User: The target is a HigA family addiction module antidote protein from an Acidobacteriota bacterium, or possibly one domain of it: MRPLTLSINRLALDLHVPVTRIAEIVHERRAITPDTALRLGRYFNTSPRFWLNLQGSYDLEVATDSLASTIERDVRPLRTAVDAEARS

The starting design is a 68-residue minibinder: MSLPELQALRHLFLRHIMRKMLKHRNPGMSAKVIEEKIDGVLGRIDEKLDAGKNDEAFDVDMDLVRNN

In silico complex, binder last:
Amino acid sequence: MRPLTLSINRLALDLHVPVTRIAEIVHERRAITPDTALRLGRYFNTSPRFWLNLQGSYDLEVATDSLASTIERDVRPLRTAVDAEARS
Amino acid sequence: MSLPELQALRHLFLRHIMRKMLKHRNPGMSAKVIEEKIDGVLGRIDEKLDAGKNDEAFDVDMDLVRNN
Repeated sequence: MRPLTLSINRLALDLHVPVTRIAEIVHERRAITPDTALRLGRYFNTSPRFWLNLQGSYDLEVATDSLASTIERDVRPLRTAVDAEARS
Repeated sequence: MSLPELQALRHLFLRHIMRKMLKHRNPGMSAKVIEEKIDGVLGRIDEKLDAGKNDEAFDVDMDLVRNN
């Protein structure tokens, strides 16, 4: 298994982006943008969507942990709102 | 770049992100168990990506998140 710092340097060089961009993504201080996703997709032979979906899944988990109770209190599901109004 | 080098770089990047996801979801899980779960997921991701099935490779990642 290779050290993460060495692989970050190589990845940044091969993607033609600053090393800090890759390091910040790995350390969760920077989101994977469409620009980065396109470069990663070409480099790793994946779709760009794979990387954006990974970022979105992580962001959703973090947001859920911080906001779920507030959202459940403030926002009613459409079906529940219909039920609360009246019978069809 | 050779295929093994490409896989190694992909794994390093994915493993770091997946480790953070698993620790977030399972704060008491030991590092050994986390790495074992990631190893399994990476193998399945590799199989799907090598077959050109990028959407199915993402579904394997969601199974890791959902099962924990």

Where does it sit on the target?

Reply: All structures and binding outcomes here are computed rather than measured. The binder's first helix lies across a hydrophobic surface that includes target Leu11, Ile25, Leu40, Phe44, Phe50, Trp51 and Leu54. Its third helix reaches target Ser47, Asn53 and Ser57. Around the edges are the target's charged Arg10, Glu28, Glu61 and Asp65.

User: Each candidate makes replacements in the best binder so far, the parent. Which binds more tightly, the Phe13→Gln candidate or the parent?

Reply: The parent is predicted to. Binder Phe13, on the first helix, nestles among target Leu11, Ile22, Ile25, Ile32, Leu40 and Trp51. With glutamine, the binder has no reliable placement, probably because a polar amide is costly to bury in this oily pocket.

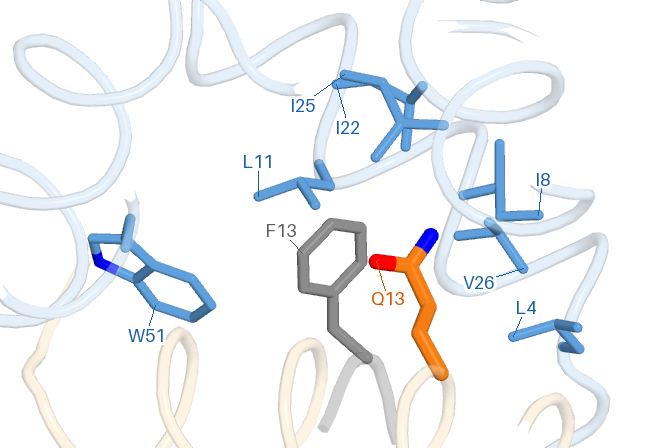
Phe13→Gln is overlaid on the parent's pose, with the old side chain gray, the new one orange, and target residues including Leu11, Ile25 and Trp51 blue. Throughout, dashed lines are the polar contacts of just the one model drawn; the description keeps to bonds found in a majority of the models.

User: Determine whether binding rises after Leu6→Met with Ala57→Phe.

Reply: No, predicted binding stays about flat, so the parent is kept. On the first helix, Leu6 touches target Tyr43 and Phe44, while methionine keeps only Phe44. On the third, residue 57 just grazes target Phe50 whether small or large. Binder Glu5 gains a salt bridge to target Arg2 as Met1 leaves target Arg10, so gains and losses may cancel.

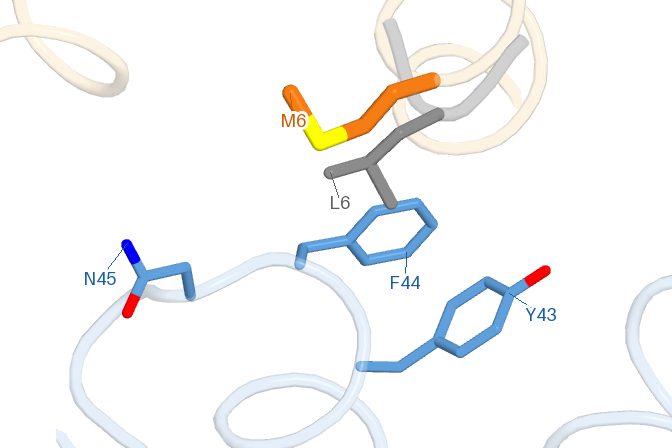
Leu6→Met is shown beside target Tyr43, Phe44 and Asn45.

User: Would Phe13→Asn hurt the binder's grip?

Reply: Yes, it is expected to weaken binding. The ring that fills the pocket is gone, and no dependable bound arrangement emerges. Asparagine is polar like glutamine and shorter still, which suggests the same mismatch.

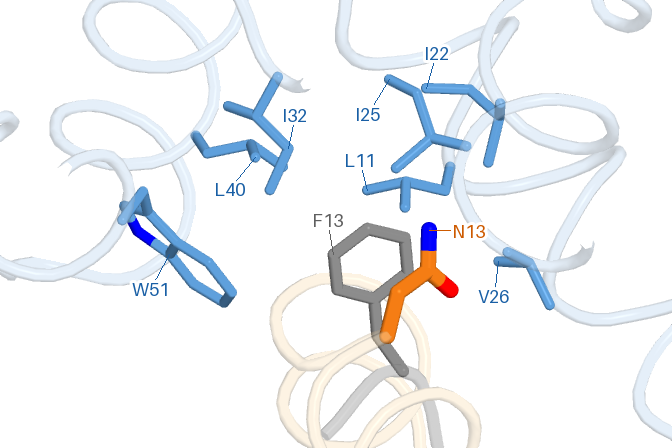
Phe13→Asn is overlaid on the parent's pose among target Leu11, Ile25, Leu40 and Trp51.

User: Does Arg10→Asn with Phe58→Tyr improve affinity?

Reply: No, predicted affinity drops. In the parent, binder Arg10 on the first helix lies against target Phe44, and Phe58 on the third meets target Asn53 and Ser57. The candidate's position is uncertain, so the cost could come from shortening one side chain, adding a hydroxyl to the other, or both.

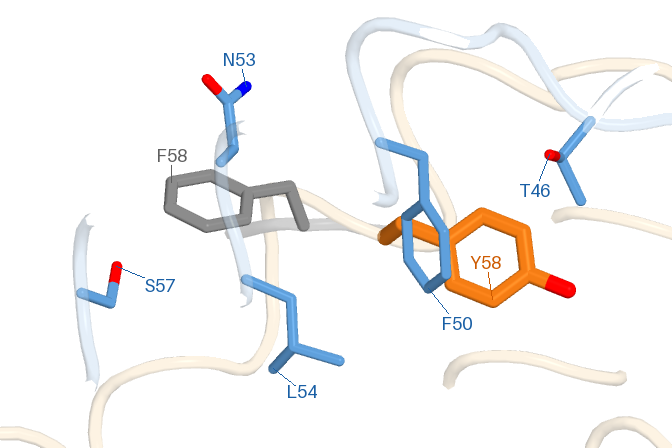
Phe58→Tyr is overlaid on the parent's pose near target Phe50, Asn53 and Ser57.

User: What is your best estimate for Phe13→Leu with Lys20→Glu: does it strengthen, weaken or preserve binding?

Reply: It weakens it, by this prediction, and leaves the binding mode unresolved. Leucine is hydrophobic but smaller than the pocket's original ring. Farther along the first helix, Lys20 rests against target Glu28, where a glutamate could be repelled. Either replacement might be responsible.

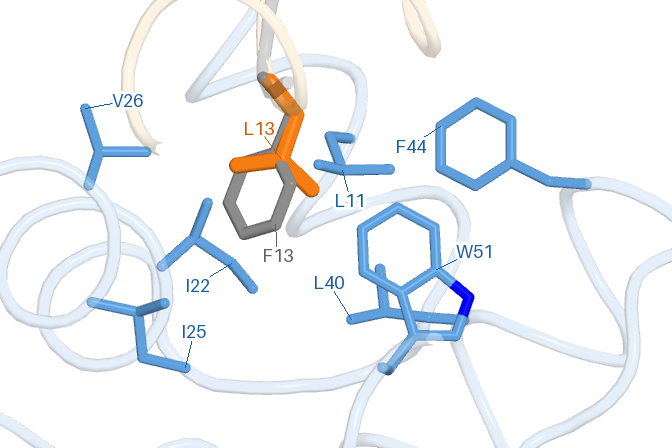
Phe13→Leu is shown with target Leu11, Ile25, Leu40 and Trp51.

User: Compare a candidate carrying Met1→Trp and Arg15→Trp with the parent. Which binds more tightly?

Reply: The parent does, as modelled. Its terminal Met1 touches target Arg10, while Arg15 on the first helix has no consistent partner. The candidate cannot be placed with confidence, and the contacts don't reveal which bulky ring is the trouble.

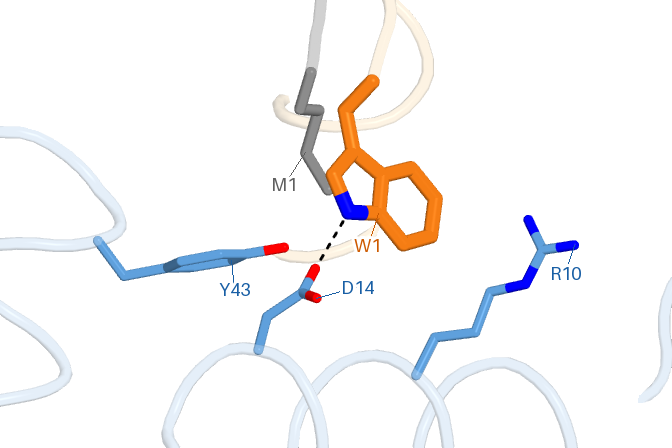
Met1→Trp is shown near target Arg10, Asp14 and Tyr43.

User: Does binding rise after His16→Tyr?

Reply: Yes, predicted binding rises sharply, and this candidate becomes the parent. His16, on the first helix, only brushes target Val26. Tyrosine lies against target Ile25, Val26, Glu28 and Ile32 and hydrogen-bonds to the backbone of Arg30. Its longer reach apparently supplies both packing and a polar anchor. Binder Phe13 also picks up target Phe44, and binder Phe58 target Phe50, though Met1 loses target Arg10.

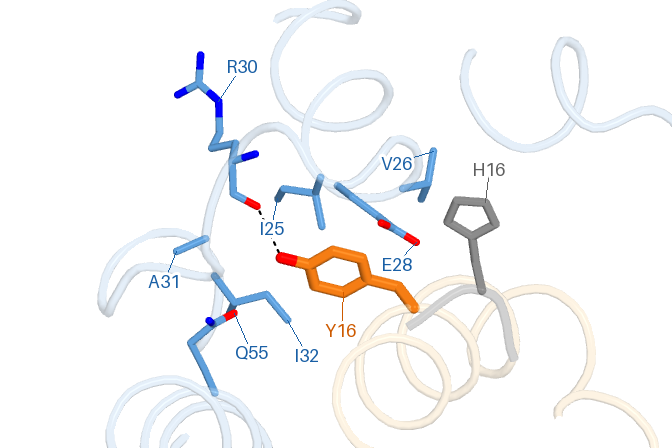
His16→Tyr is shown with target Ile25, Val26, Glu28, Arg30 and Ile32.

User: Would Met62→Gln hurt the grip?

Reply: Yes, it is predicted to weaken binding greatly. Met62, on the third helix, leans on target Ser57, and the glutamine candidate finds no convincing fit. The side chains are similar in length, so the added polarity is a plausible cause.

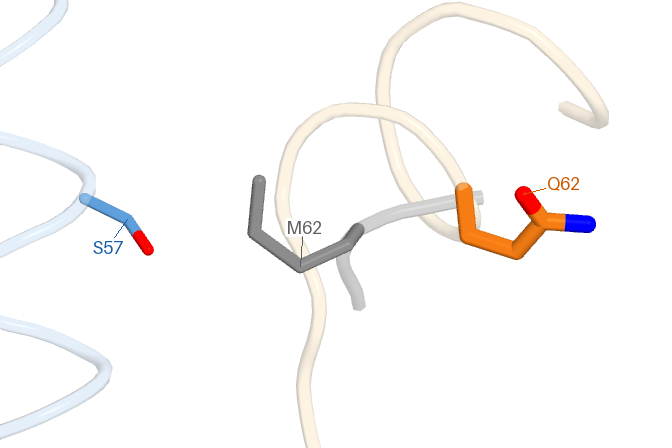
Met62→Gln is shown beside target Ser57.

User: Can you tell me whether Arg10→Tyr improves affinity?

Reply: No, computed affinity drops steeply. In this parent, binder Arg10 lies along target Phe44 and Trp51, whereas with tyrosine the complex is poorly defined. A long, flexible arginine may follow those aromatic faces in a way that a rigid ring cannot.

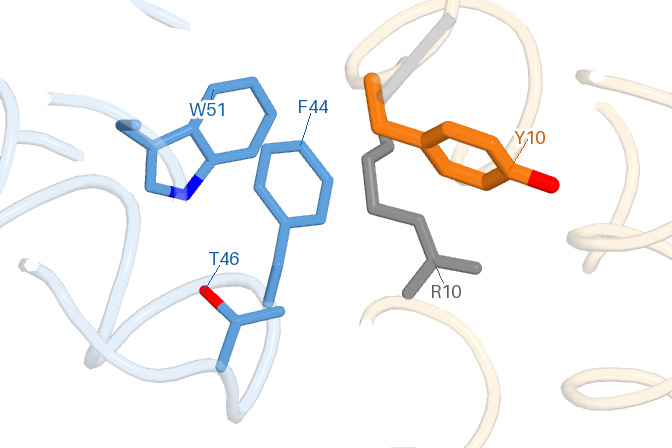
Arg10→Tyr is shown with target Phe44, Thr46 and Trp51.

User: Would you estimate that Ile17→Lys strengthens, weakens or preserves binding?

Reply: It weakens it severely, by this prediction. Ile17, midway along the first helix, contacts target Ile32, Leu54 and Gln55. Lysine yields no trustworthy pose, likely because it brings a charge into a largely nonpolar part of the interface.

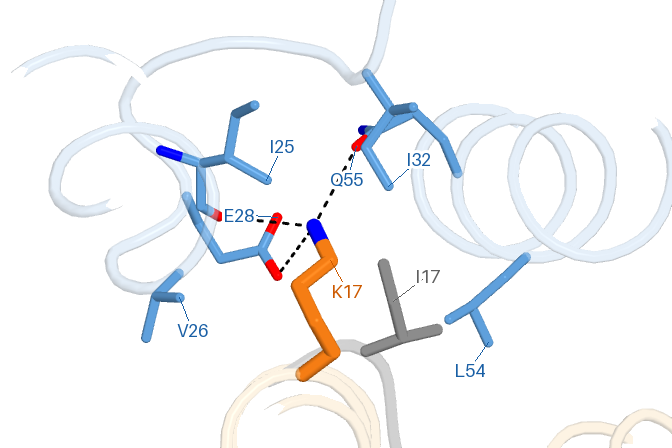
Ile17→Lys is shown among target Ile32, Leu54 and Gln55.

User: Which binds more tightly, the parent or a candidate with Arg15→Tyr and Arg25→Glu?

Reply: The parent, by a wide predicted margin. Binder Arg15 still has no stable contact, but Arg25, late in the first helix, forms a salt bridge with target Glu61. The candidate's placement is unclear. Reversing that charge could turn attraction into repulsion, though the tyrosine may contribute too.

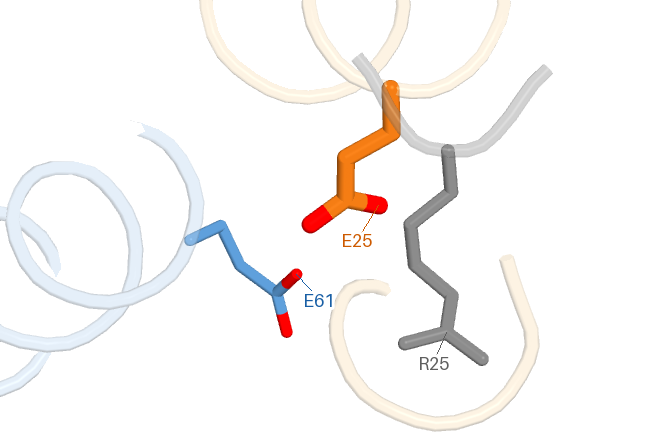
Arg25→Glu is shown beside target Glu61.

User: Determine whether binding rises after Phe58→Val with Val65→Ala.

Reply: No, modelled binding falls a long way. Binder Phe58 covers target Phe50, Asn53 and Leu54, while valine only skims Phe50 and Asn53. Binder residue 65, also on the third helix, has no lasting contact in either form. Other losses include binder Lys23's salt bridge to target Glu28 and binder Asn54's hydrogen bond to the target Ser47 backbone. The missing ring is the likelier cause, but it isn't tested alone.

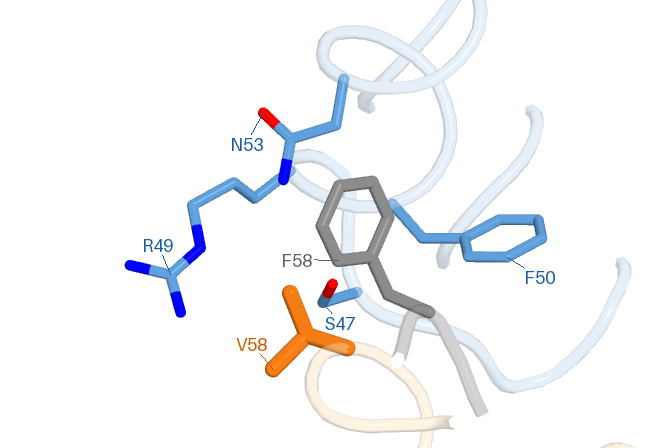
Phe58→Val is shown near target Phe50 and Asn53, with the parent overlaid on the candidate's pose.

User: Would Phe13→Ile with Tyr16→Ala hurt the binder's grip?

Reply: No, it is predicted to improve it greatly, and both replacements pass into the new parent. Ile13 keeps target Leu11, Ile25, Leu40 and Trp51 but gives up Ile22 and Phe44. Ala16 touches only target Val26, without tyrosine's hydrogen bond. Binder Arg19 gains a salt bridge to target Glu28, while Met62 leaves target Ser57.

Two smaller side chains may let the helix settle more comfortably. The contacts don't fully explain so large a gain, and neither replacement can take the credit alone.

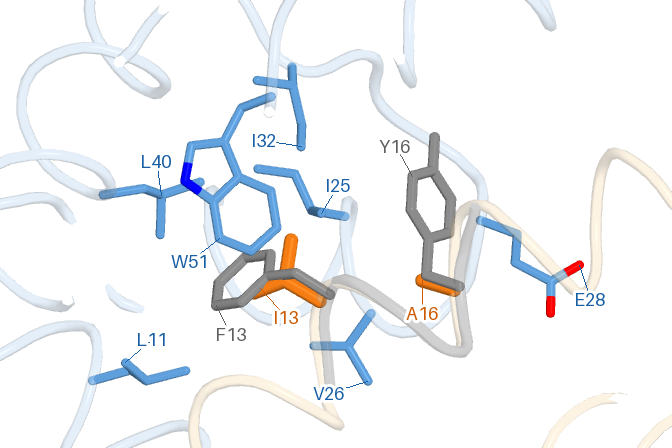
Phe13→Ile and Tyr16→Ala are shown with target Leu11, Ile25, Val26, Glu28 and Trp51.

User: Does affinity improve with Arg10→Tyr and Glu56→Arg?

Reply: No, predicted affinity drops heavily. Tyrosine keeps binder Arg10's contact with target Phe44 but loses Trp51. On the third helix, Glu56 meets target Ser47 and Arg49 and makes a backbone hydrogen bond to Asn53, whereas arginine holds none of these and may be repelled by Arg49. Binder Leu49 also loses target Phe50, so the disruption is widespread.

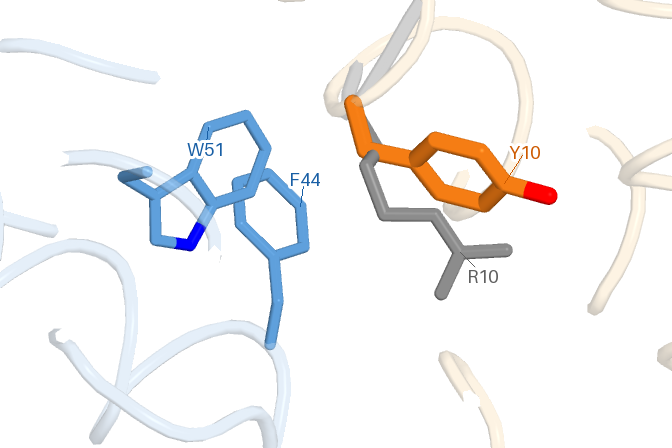
Arg10→Tyr is shown against target Phe44 and Trp51.

User: What is your estimate for Glu5→Gln with Arg10→Ile: stronger, weaker or unchanged?

Reply: Much weaker, by this prediction. Neutralizing Glu5, early in the first helix, removes its salt bridge to target Arg2. Ile10 still touches target Phe44 and Trp51, but binder Met21 loses target Ser57 and binder Leu49 loses target Phe50. Touching the same rings may not be enough to stand in for arginine, although the two replacements can't be separated.

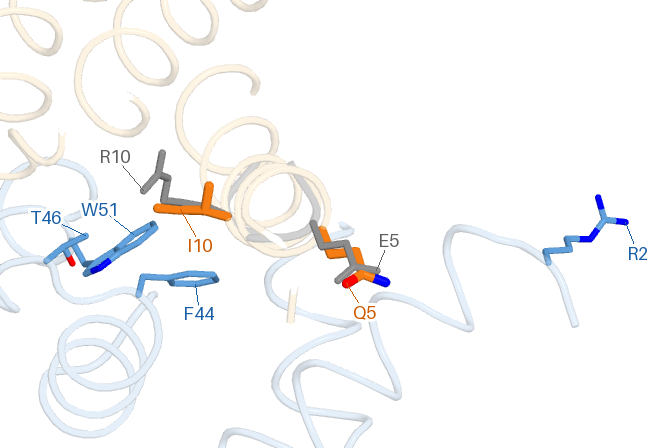
Arg10→Ile and Glu5→Gln are shown with target Arg2, Phe44 and Trp51.

User: Compare Ile13→Gln with the parent. Which holds the target more tightly?

Reply: The parent is predicted to, by far. Glutamine still reaches target Leu11, Leu40 and Trp51, losing only Ile25. Such similar contacts point to chemistry as the cause: a buried amide gives up its hydrogen bonds with water and probably gets little back from this pocket.

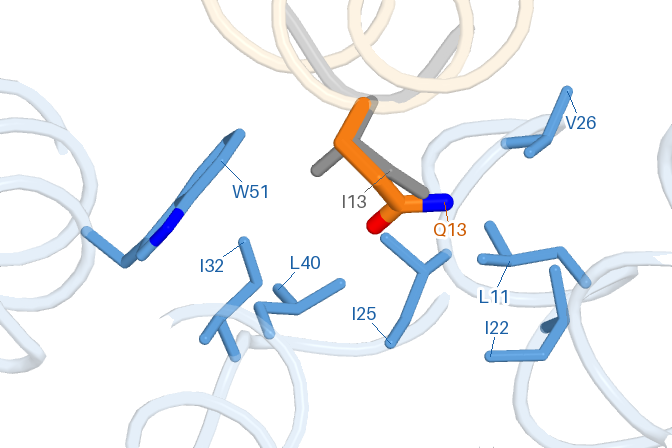
Ile13→Gln is shown among target Leu11, Ile25, Leu40 and Trp51.

User: Does binding rise after Arg10→Val?

Reply: No, computed binding falls sharply. Valine touches target Phe44 but not Trp51. Binder Ile13 loses target Ile25 and binder Leu49 loses target Phe50, though Phe58 gains target Thr46. This single replacement supports a role for arginine itself, perhaps through its length and the attraction of its positive charge to aromatic rings.

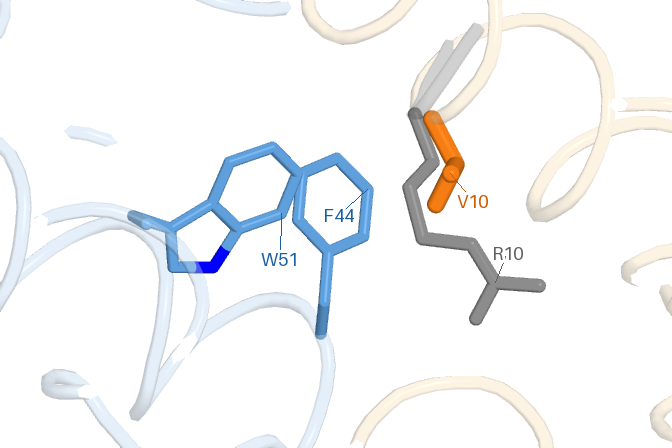
Arg10→Val is shown beside target Phe44 and Trp51.

User: Would Glu5→Phe with Asp61→Ile hurt the grip?

Reply: No, it is expected to improve it, and this candidate becomes the parent. Phe5 trades the salt bridge with target Arg2 for packing against target Arg10. On the third helix, Asp61 has no regular partner, while isoleucine reaches target Phe50 and Leu54. Binder Arg19 adds a hydrogen bond to the target Val26 backbone, and Met62 takes over from Met21 at target Ser57. Broader nonpolar coverage plausibly helps, though each replacement's share is unknown.

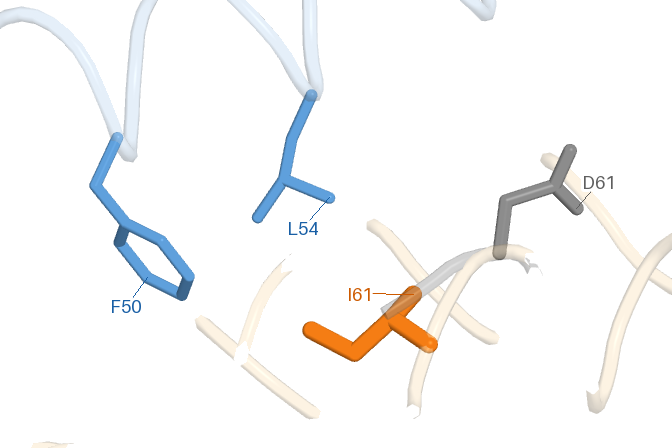
Asp61→Ile is shown near target Phe50 and Leu54, with the earlier binder overlaid on the candidate's pose.

User: Which design is best overall?

Reply: The one that differs from the start by Glu5→Phe, Phe13→Ile, His16→Ala and Asp61→Ile. Its interface is modelled with confidence, and its predicted binding is far better than the starting design's.

Its sequence is: MSLPFLQALRHLILRAIMRKMLKHRNPGMSAKVIEEKIDGVLGRIDEKLDAGKNDEAFDVIMDLVRNN

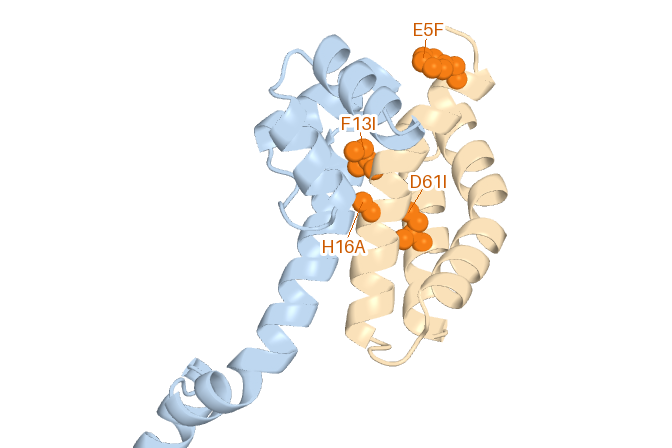
The whole complex shows the target in pale blue and the binder in pale orange, with side chains that differ from the start as orange spheres.

User: What does this target want from a binder?

Reply: The predictions favor a hydrophobic face on the first helix. Binder Ile13 occupies the pocket formed by target Leu11, Ile25, Leu40 and Trp51, flanked by binder Leu9, Leu14 and Ile17. Positions 13 and 16 are best considered together: tyrosine at 16 does well beside Phe13, but Ile13 with Ala16 does much better. At binder position 10, arginine is favored against target Phe44 and Trp51.

On the third helix, they favor substantial nonpolar side chains, with Phe58 and Ile61 over target Phe50 and Leu54, and Met62 by target Ser57. The acidic rim is met by basic and polar groups: binder Arg19, Lys20 and Lys23 at target Glu28, binder Arg25 at target Glu61, and binder His24 at target Asp65.

In the binder, the predictions argue against amides at 13 or 62, lysine at 17, and replacing Arg10. Less certainly, since the evidence comes from paired replacements, they also disfavor shrinking Phe58 or placing acids at 20 and 25, opposite the target's glutamates.